# A minibinder on the helix and strand surface of CheY

The binder covers a surface of the Pseudomonas chemotaxis protein CheY where a hydrophobic groove, lying between a helix and the central sheet, runs beside an exposed strand edge. Polar and charged side chains line the rim.

Target sequence: MINKALRIMIADPQHHQRLRLEQDFNRQGYYAIAPVSSLDEMLTLLDYGGLGFDLVLVNASLAASERFDLSAYCLEHPRVGQALIYAVPQRQTA

Starting sequence of the 93-residue minibinder: MKKLRKALRLHLKILKKERKNGIKFKAIEIDFENGIIYLYPADGSEPIIISVEPEYLEAFFDFLEEEIEESEGKNIFEIFQFKAKDFKKKKLQ

Backbone model:
């Protein structure tokens, strides 16, 4: 089985972070990358995507201002194989 | 970014093993600021929570990666928990 067929979503609002992550996957031979920048885009692709994703990387900040349980959504969605949900330090002036 | 890339490499290795051996977990959630790792089982039971001092997360991921590469069919939750204990012990020495 060729691992390069893995379908990977990168859901992160930070443009430079998405690009660097995609570049890192490309260097490892993973080219089926779907970068999205908003919660709306993420949900749209997961709800209407055909084959789904083997791995979904999602920055927790995508849902920071929402009443949306990102963990529960990823845990229950049939088109998410496995998820990596990450929270990085952010400067907030709340 | 360096910590996230290491966590990704670790996750990809786990995913490859689980695709062969059966899926045991559905999600990993990592709070890099506080050094908290949540492992969500695929069967829907409560997450396993592991705490590691944030400045040691990179070393912890490297430590886990070594065990995952060397293990065959070991329970991923036991690996994370055992290695977290072992990691803290070695840092005290």
């Amino acid at each position: 089985m060729i691992n390069k067929a893995l379908r990977i979503m990168i859901a992160d609002p930070q443009h430079h972070q998405r690009l660097r992550l995609e570049q890192d996957f490309n260097r490892q031979g993973y080219y089926a990358i779907a970068p999205v920048s908003s919660l709306d885009e993420m949900l749209t692709l997961l709800d209407y995507g055909g084959l789904g994703f083997d791995l979904v990387l999602v920055n927790a900040s995508l849902a920071a201002s929402e009443r949306f349980d990102l963990s529960a959504y990823c845990l229950e969605h049939p088109r998410v194989g496995q998820a990596l949900i990450y929270a990085v330090p952010q400067r907030q002036t709340a | 970014m360096k910590k996230l890339r290491k966590a990704l490499r670790l996750h990809l290795k786990i995913l490859k093993k689980e695709r062969k051996n059966g899926i045991k977990f559905k999600a990993i959630e990592i709070d890099f600021e506080n050094g908290i790792i949540y492992l969500y089982p695929a069967d829907g039971s409560e997450p396993i929570i592991i705490s590691v001092e944030p400045e040691y997360l990179e070393a912890f991921f490297d430590f886990l990666e070594e065990e995952i590469e060397e293990s065959e069919g070991k329970n991923i939750f036991e690996i994370f928990q055992f290695k977290a204990k072992d990691f803290k012990k070695k840092k005290l020495q």

The binder's first helix lies in the groove, against target Leu21, Phe25, Leu55, Leu57 and Leu84. Its first strand pairs with the target backbone at Ala83, Ile85 and Ala87, near a target helix carrying Ser71 and Leu75.

All structures and effects here come from a structure prediction model, and real binding may differ. Each mutant of the binder is made from the current lead and compared with it, and its mutations are carried forward only if predicted binding strengthens.

## The groove and the paired strand

What happens with Leu12Lys in the binder's helix and Lys26Leu in its strand? Predicted binding is far weaker. Lys12 still touches target Phe25 and adds contact with Tyr30 and a hydrogen bond to Gln28, but it brings a charge against aromatic surface. Leu26 keeps the strand pairing, yet loses the lysine's packing against target Leu75 and Val80 and its hydrogen bonds to the backbone of His77 and Val80. Either mutation could be responsible.

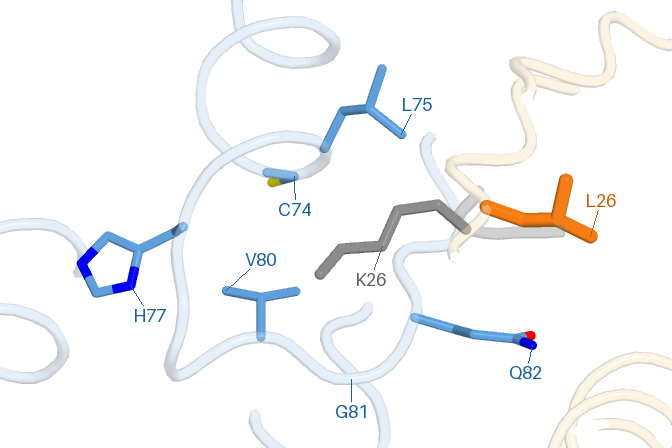
Lys26Leu near target Leu75, His77 and Val80, with the old side chain gray, the new one orange and target residues blue. These views use one predicted model apiece and draw its polar contacts as dashes; the text follows the consensus of the predictions, so the two can differ.

How does the helix respond to Leu8Val? Predicted binding strengthens, and this mutant becomes the current lead. Valine keeps the leucine's contacts with target Phe25 and Leu57 and adds Leu21, while binder Leu12 now reaches target Tyr30. The shorter side chain may let the helix settle more snugly into the groove.

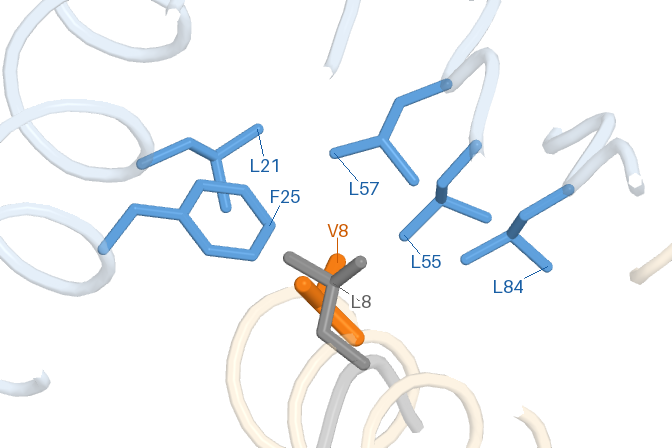
Leu8Val among target Leu21, Phe25 and Leu57.

Does Ile28Met, in the paired strand, make a difference? Predicted binding is about the same, so Ile28 stays. Both residues rest against target Leu84 and form backbone hydrogen bonds with Ala83 and Ile85. Those bonds need no particular side chain, and methionine apparently supplies comparable hydrophobic bulk.

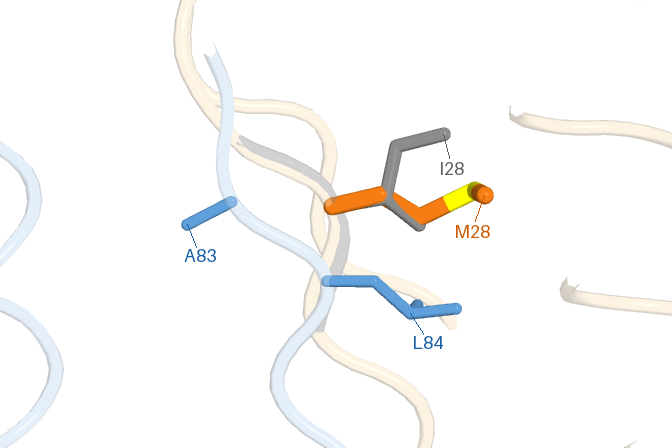
Ile28Met beside target Ala83 and Leu84.

What does the helix mutation His11Tyr do? It leaves predicted binding essentially unchanged and is not kept. Tyrosine lies against target Leu55 and Leu84 as histidine does, but hydrogen bonds to the Ala83 backbone instead of Gln82. Binder Glu18 also loses its bond to target Gln82, so gains and losses may roughly cancel.

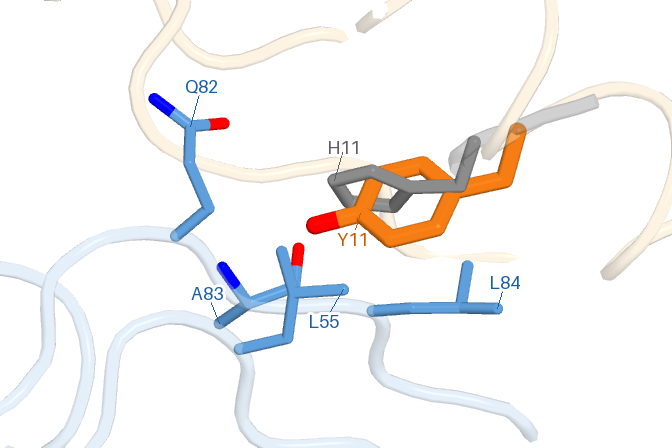
His11Tyr with target Leu55, Gln82, Ala83 and Leu84.

## The strand edge and its flanking helix

What follows when Phe25Ile, in the loop before the binder's strand, is combined with Ala27Gln in the strand? Predicted binding is stronger, and both mutations join Val8 in the current lead. Where alanine touches only target Ala83, glutamine also reaches Cys74 and Leu75, and hydrogen bonds to the Ser71 side chain and the backbone of Ser71 and Leu75. Ile25 keeps a backbone hydrogen bond to target Gln82, while binder Ile23 takes over the packing there. The glutamine's reach is a plausible cause, although this pair cannot separate the mutations.

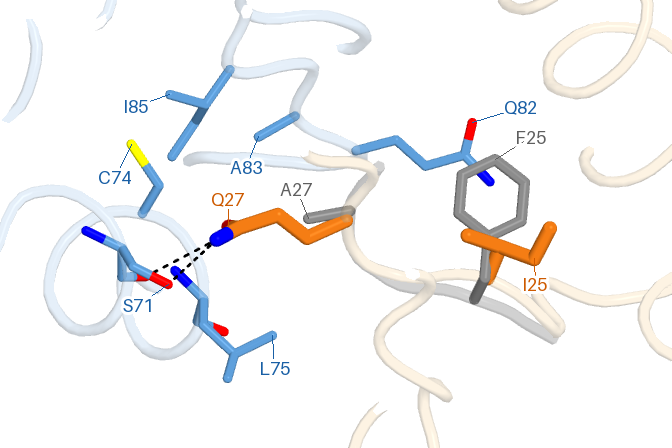
Ala27Gln and Phe25Ile with target Ser71, Cys74, Leu75 and Gln82.

Further along the strand, what is the effect of Glu29Gly? The mutant is predicted to bind more weakly. In the current lead, Glu29 lies against target Ile85, hydrogen bonds to Ser71 and forms a salt bridge with Arg91. Glycine gives up the polar interactions and only grazes Ile85. Its flexibility may also loosen the strand.

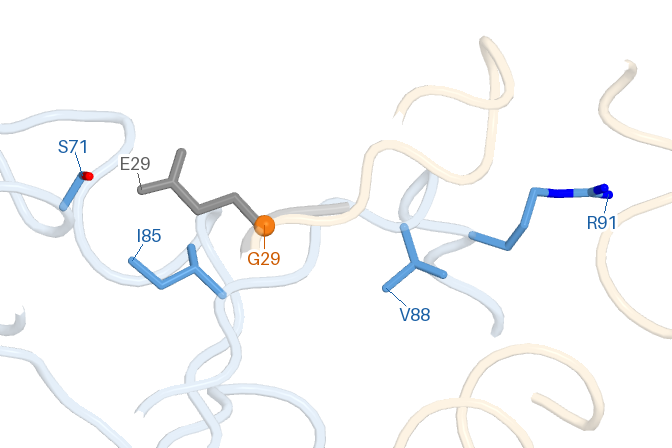
Glu29Gly near target Ser71, Ile85 and Arg91.

How do the strand mutations Ile28Ala and Glu29Phe fare together? They weaken predicted binding. Ala28 preserves the backbone pairing but no longer reaches target Leu84. Phe29 covers target Ile85 without replacing the bonds to Ser71 and Arg91. Lost packing and lost polar interactions may both contribute.

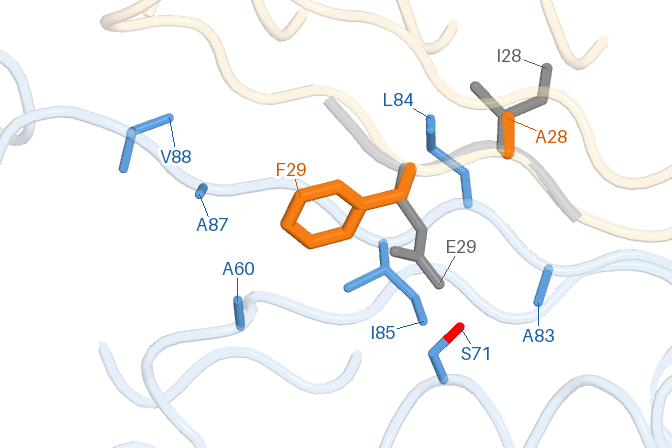
Ile28Ala and Glu29Phe with target Ser71, Leu84 and Ile85.

What about His11Phe in the helix with Glu29Lys in the strand? Predicted binding weakens. Phenylalanine nestles against target Leu55, Gln82, Ala83 and Leu84, but its ring cannot make histidine's hydrogen bond to Gln82. Lys29 retains only the contact with target Ile85 and puts a positive charge where glutamate pairs with Arg91, a likely mismatch.

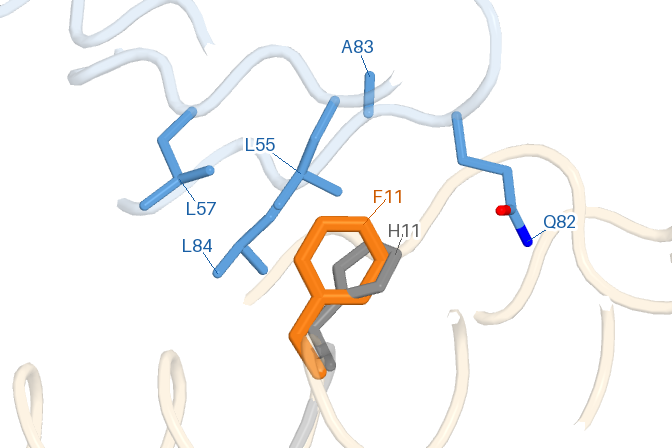
His11Phe among target Leu55, Gln82, Ala83 and Leu84.

## The helix face and the polar contacts of the strand

What does Leu15Pro do within the binder's helix? Predicted binding becomes far weaker. Leu15 sits against target Leu6, Leu55 and Gln82, whereas the mutant cannot be placed reliably on the target, so its contacts are unknown. Proline lacks the backbone amide hydrogen that a helix uses for bonding, and probably distorts this part of the binding face.

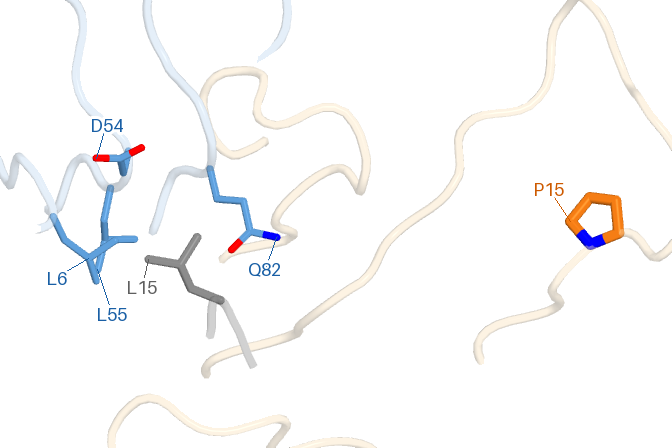
Leu15Pro laid onto the current lead's pose, near target Leu6, Leu55 and Gln82.

What if Val8Leu restores the starting residue in the groove? Predicted binding is weaker, in agreement with the earlier comparison. Leucine touches target Leu21, Phe25 and Leu57 and even adds Leu84, but binder Met1 loses its packing against target Leu21, as does binder Arg5 against target Arg20. The extra bulk may nudge the start of the helix away.

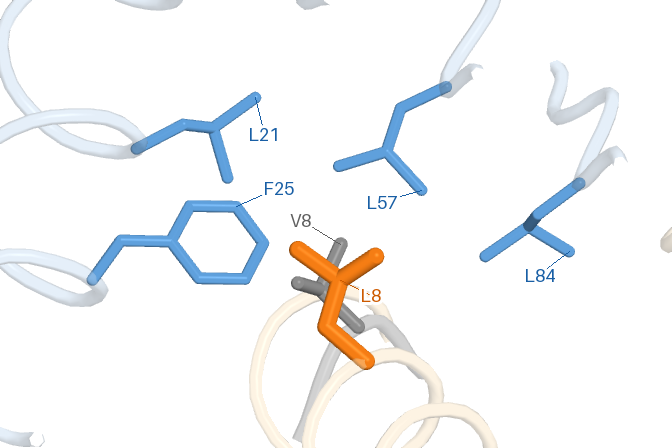
Val8Leu among target Leu21, Phe25, Leu57 and Leu84.

How does His11Ser in the helix combine with Gln27Leu in the strand? The result is weaker predicted binding. Serine makes only slight contact with target Gln82 and Leu84, losing histidine's packing and hydrogen bond. Leu27 fits against target Ser71, Leu75, Ala83 and Ile85, but cannot reproduce glutamine's hydrogen bonds. The cost could arise at either site.

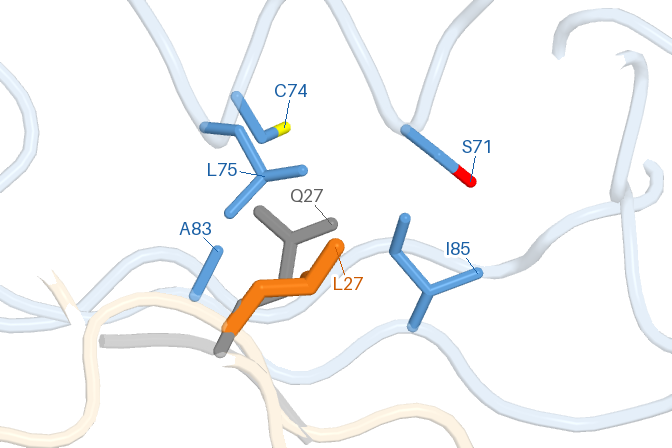
Gln27Leu beside target Ser71, Leu75, Ala83 and Ile85.

What does Glu29Leu do on its own? Predicted binding drops. Leucine keeps the strand's contact with target Ile85 but loses the bonds to Ser71 and Arg91, and binder Gln27 slips off target Cys74. Since glycine also falls short, the carboxylate seems to supply something that packing alone cannot.

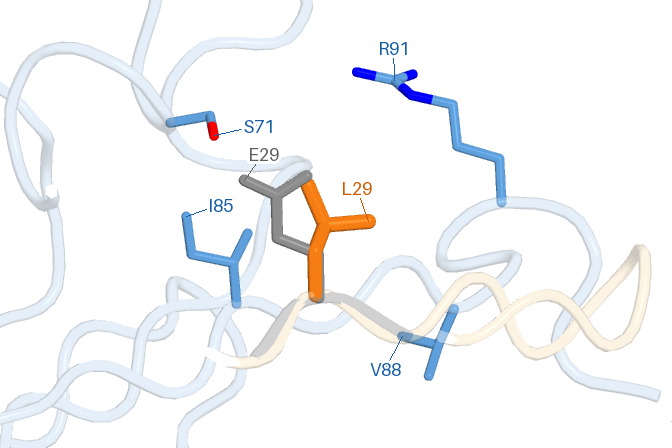
Glu29Leu near target Ser71, Ile85 and Arg91.

What comes of Arg19His, late in the helix, together with Glu29Arg? This mutant has weaker predicted binding. His19 trades the arginine's contact with target Leu6 for the target's own Met1 and Ile2, hydrogen bonding to that methionine's backbone. Arg29 stays against target Ile85 but loses the bonds to Ser71 and Arg91. This fits a preference for glutamate, though His19 may share the blame.

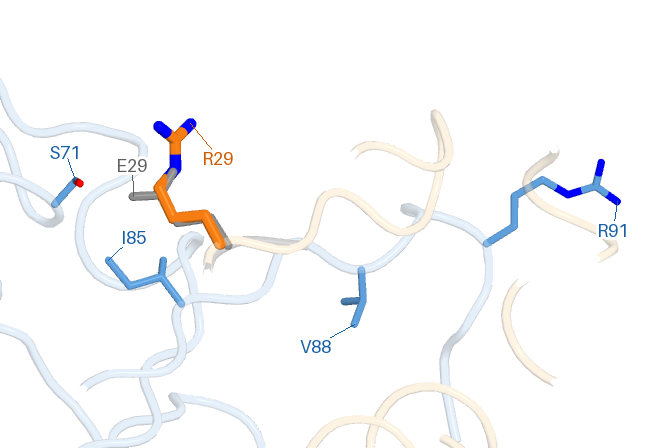
Glu29Arg near target Ser71, Ile85 and Arg91.

What happens when His11Tyr accompanies Gln27Ala? Binding is predicted to weaken. Tyr11 again hydrogen bonds to the backbone of target Ala83, while Ala27 touches only Ala83 and gives up the links to Ser71, Cys74 and Leu75. Because His11Tyr alone makes little difference in an earlier lead, losing the glutamine is the likelier cause.

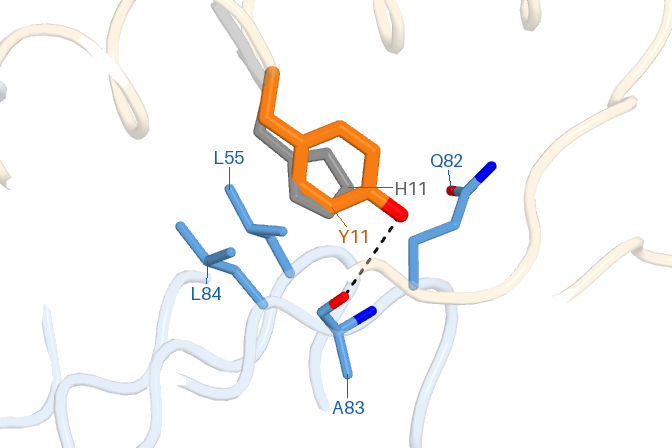
His11Tyr beside target Leu55, Gln82, Ala83 and Leu84.

## The rim of the groove

Toward the end of the binder's helix, what does Glu18Val change? It weakens predicted binding. Valine merely brushes target Gln82, to which glutamate hydrogen bonds, and binder Ile23 and Ile25 lose their hold on Gln82 too. The Glu18 bond disappears without evident cost in the single His11Tyr mutant, so the wider loosening, or valine's low helix propensity, may matter more.

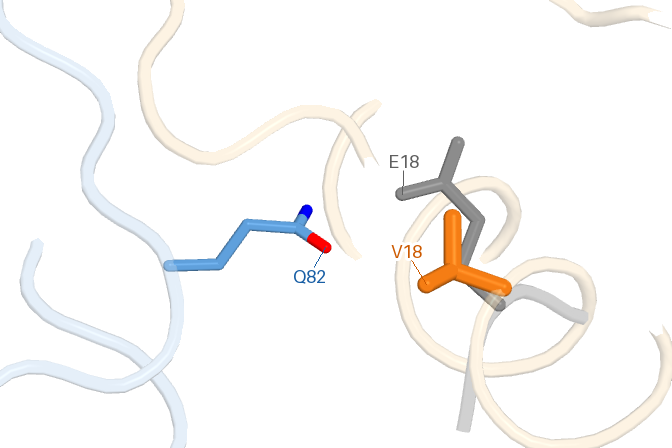
Glu18Val next to target Gln82.

How do Met1Gln, at the binder's tip, and Arg5Tyr, early in its helix, fare? Predicted binding is weaker. Methionine lies across target Gln17, Arg20 and Leu21, whereas glutamine hardly reaches Gln17. Tyr5 touches target Arg20 and Leu21 and removes a positive charge close to Arg20 and Arg27, but sacrifices the salt bridge with Asp24. The combined losses seem to outweigh any relief from repulsion.

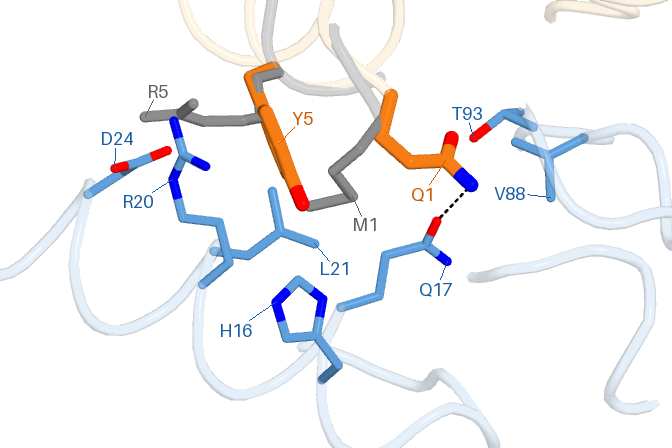
Arg5Tyr and Met1Gln with target Gln17, Arg20, Leu21 and Asp24.

## The whole interface

The best design overall carries Leu8Val, Phe25Ile and Ala27Gln. Its predicted binding is far stronger than that of the starting design, and its interface is modelled with confidence.

Final sequence: MKKLRKAVRLHLKILKKERKNGIKIKQIEIDFENGIIYLYPADGSEPIIISVEPEYLEAFFDFLEEEIEESEGKNIFEIFQFKAKDFKKKKLQ

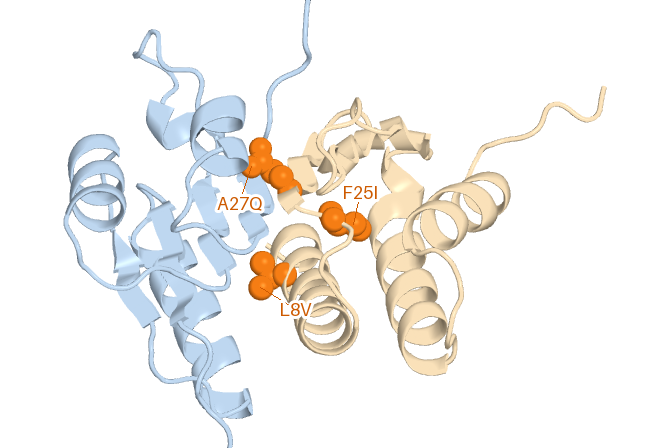
The final complex, with the target pale blue, the binder pale orange and the side chains that differ from the start as orange spheres.

In the groove, the predictions favor an unbroken binder helix with a hydrophobic face: compact valine at position 8, flanked by leucines at 4, 12 and 15. Binder position 11 suits a ring that can also hydrogen bond, whether histidine or tyrosine. At the rim, they favor keeping binder Glu18 by target Gln82, along with binder Met1 and Arg5, which are tested only together.

Along the strand edge, they favor backbone pairing supported by a sizeable hydrophobic residue, isoleucine or methionine, at binder position 28. Its neighbors are best kept polar, with glutamine at 27 reaching target Ser71 and Leu75, and glutamate at 29 bridging target Ser71 and Arg91.

The predictions argue against proline within the binder's helix, leucine at 8, valine at 18, lysine at 12 combined with leucine at 26, and trading the hydrogen bonds at 27 and 29 for hydrophobic contact alone.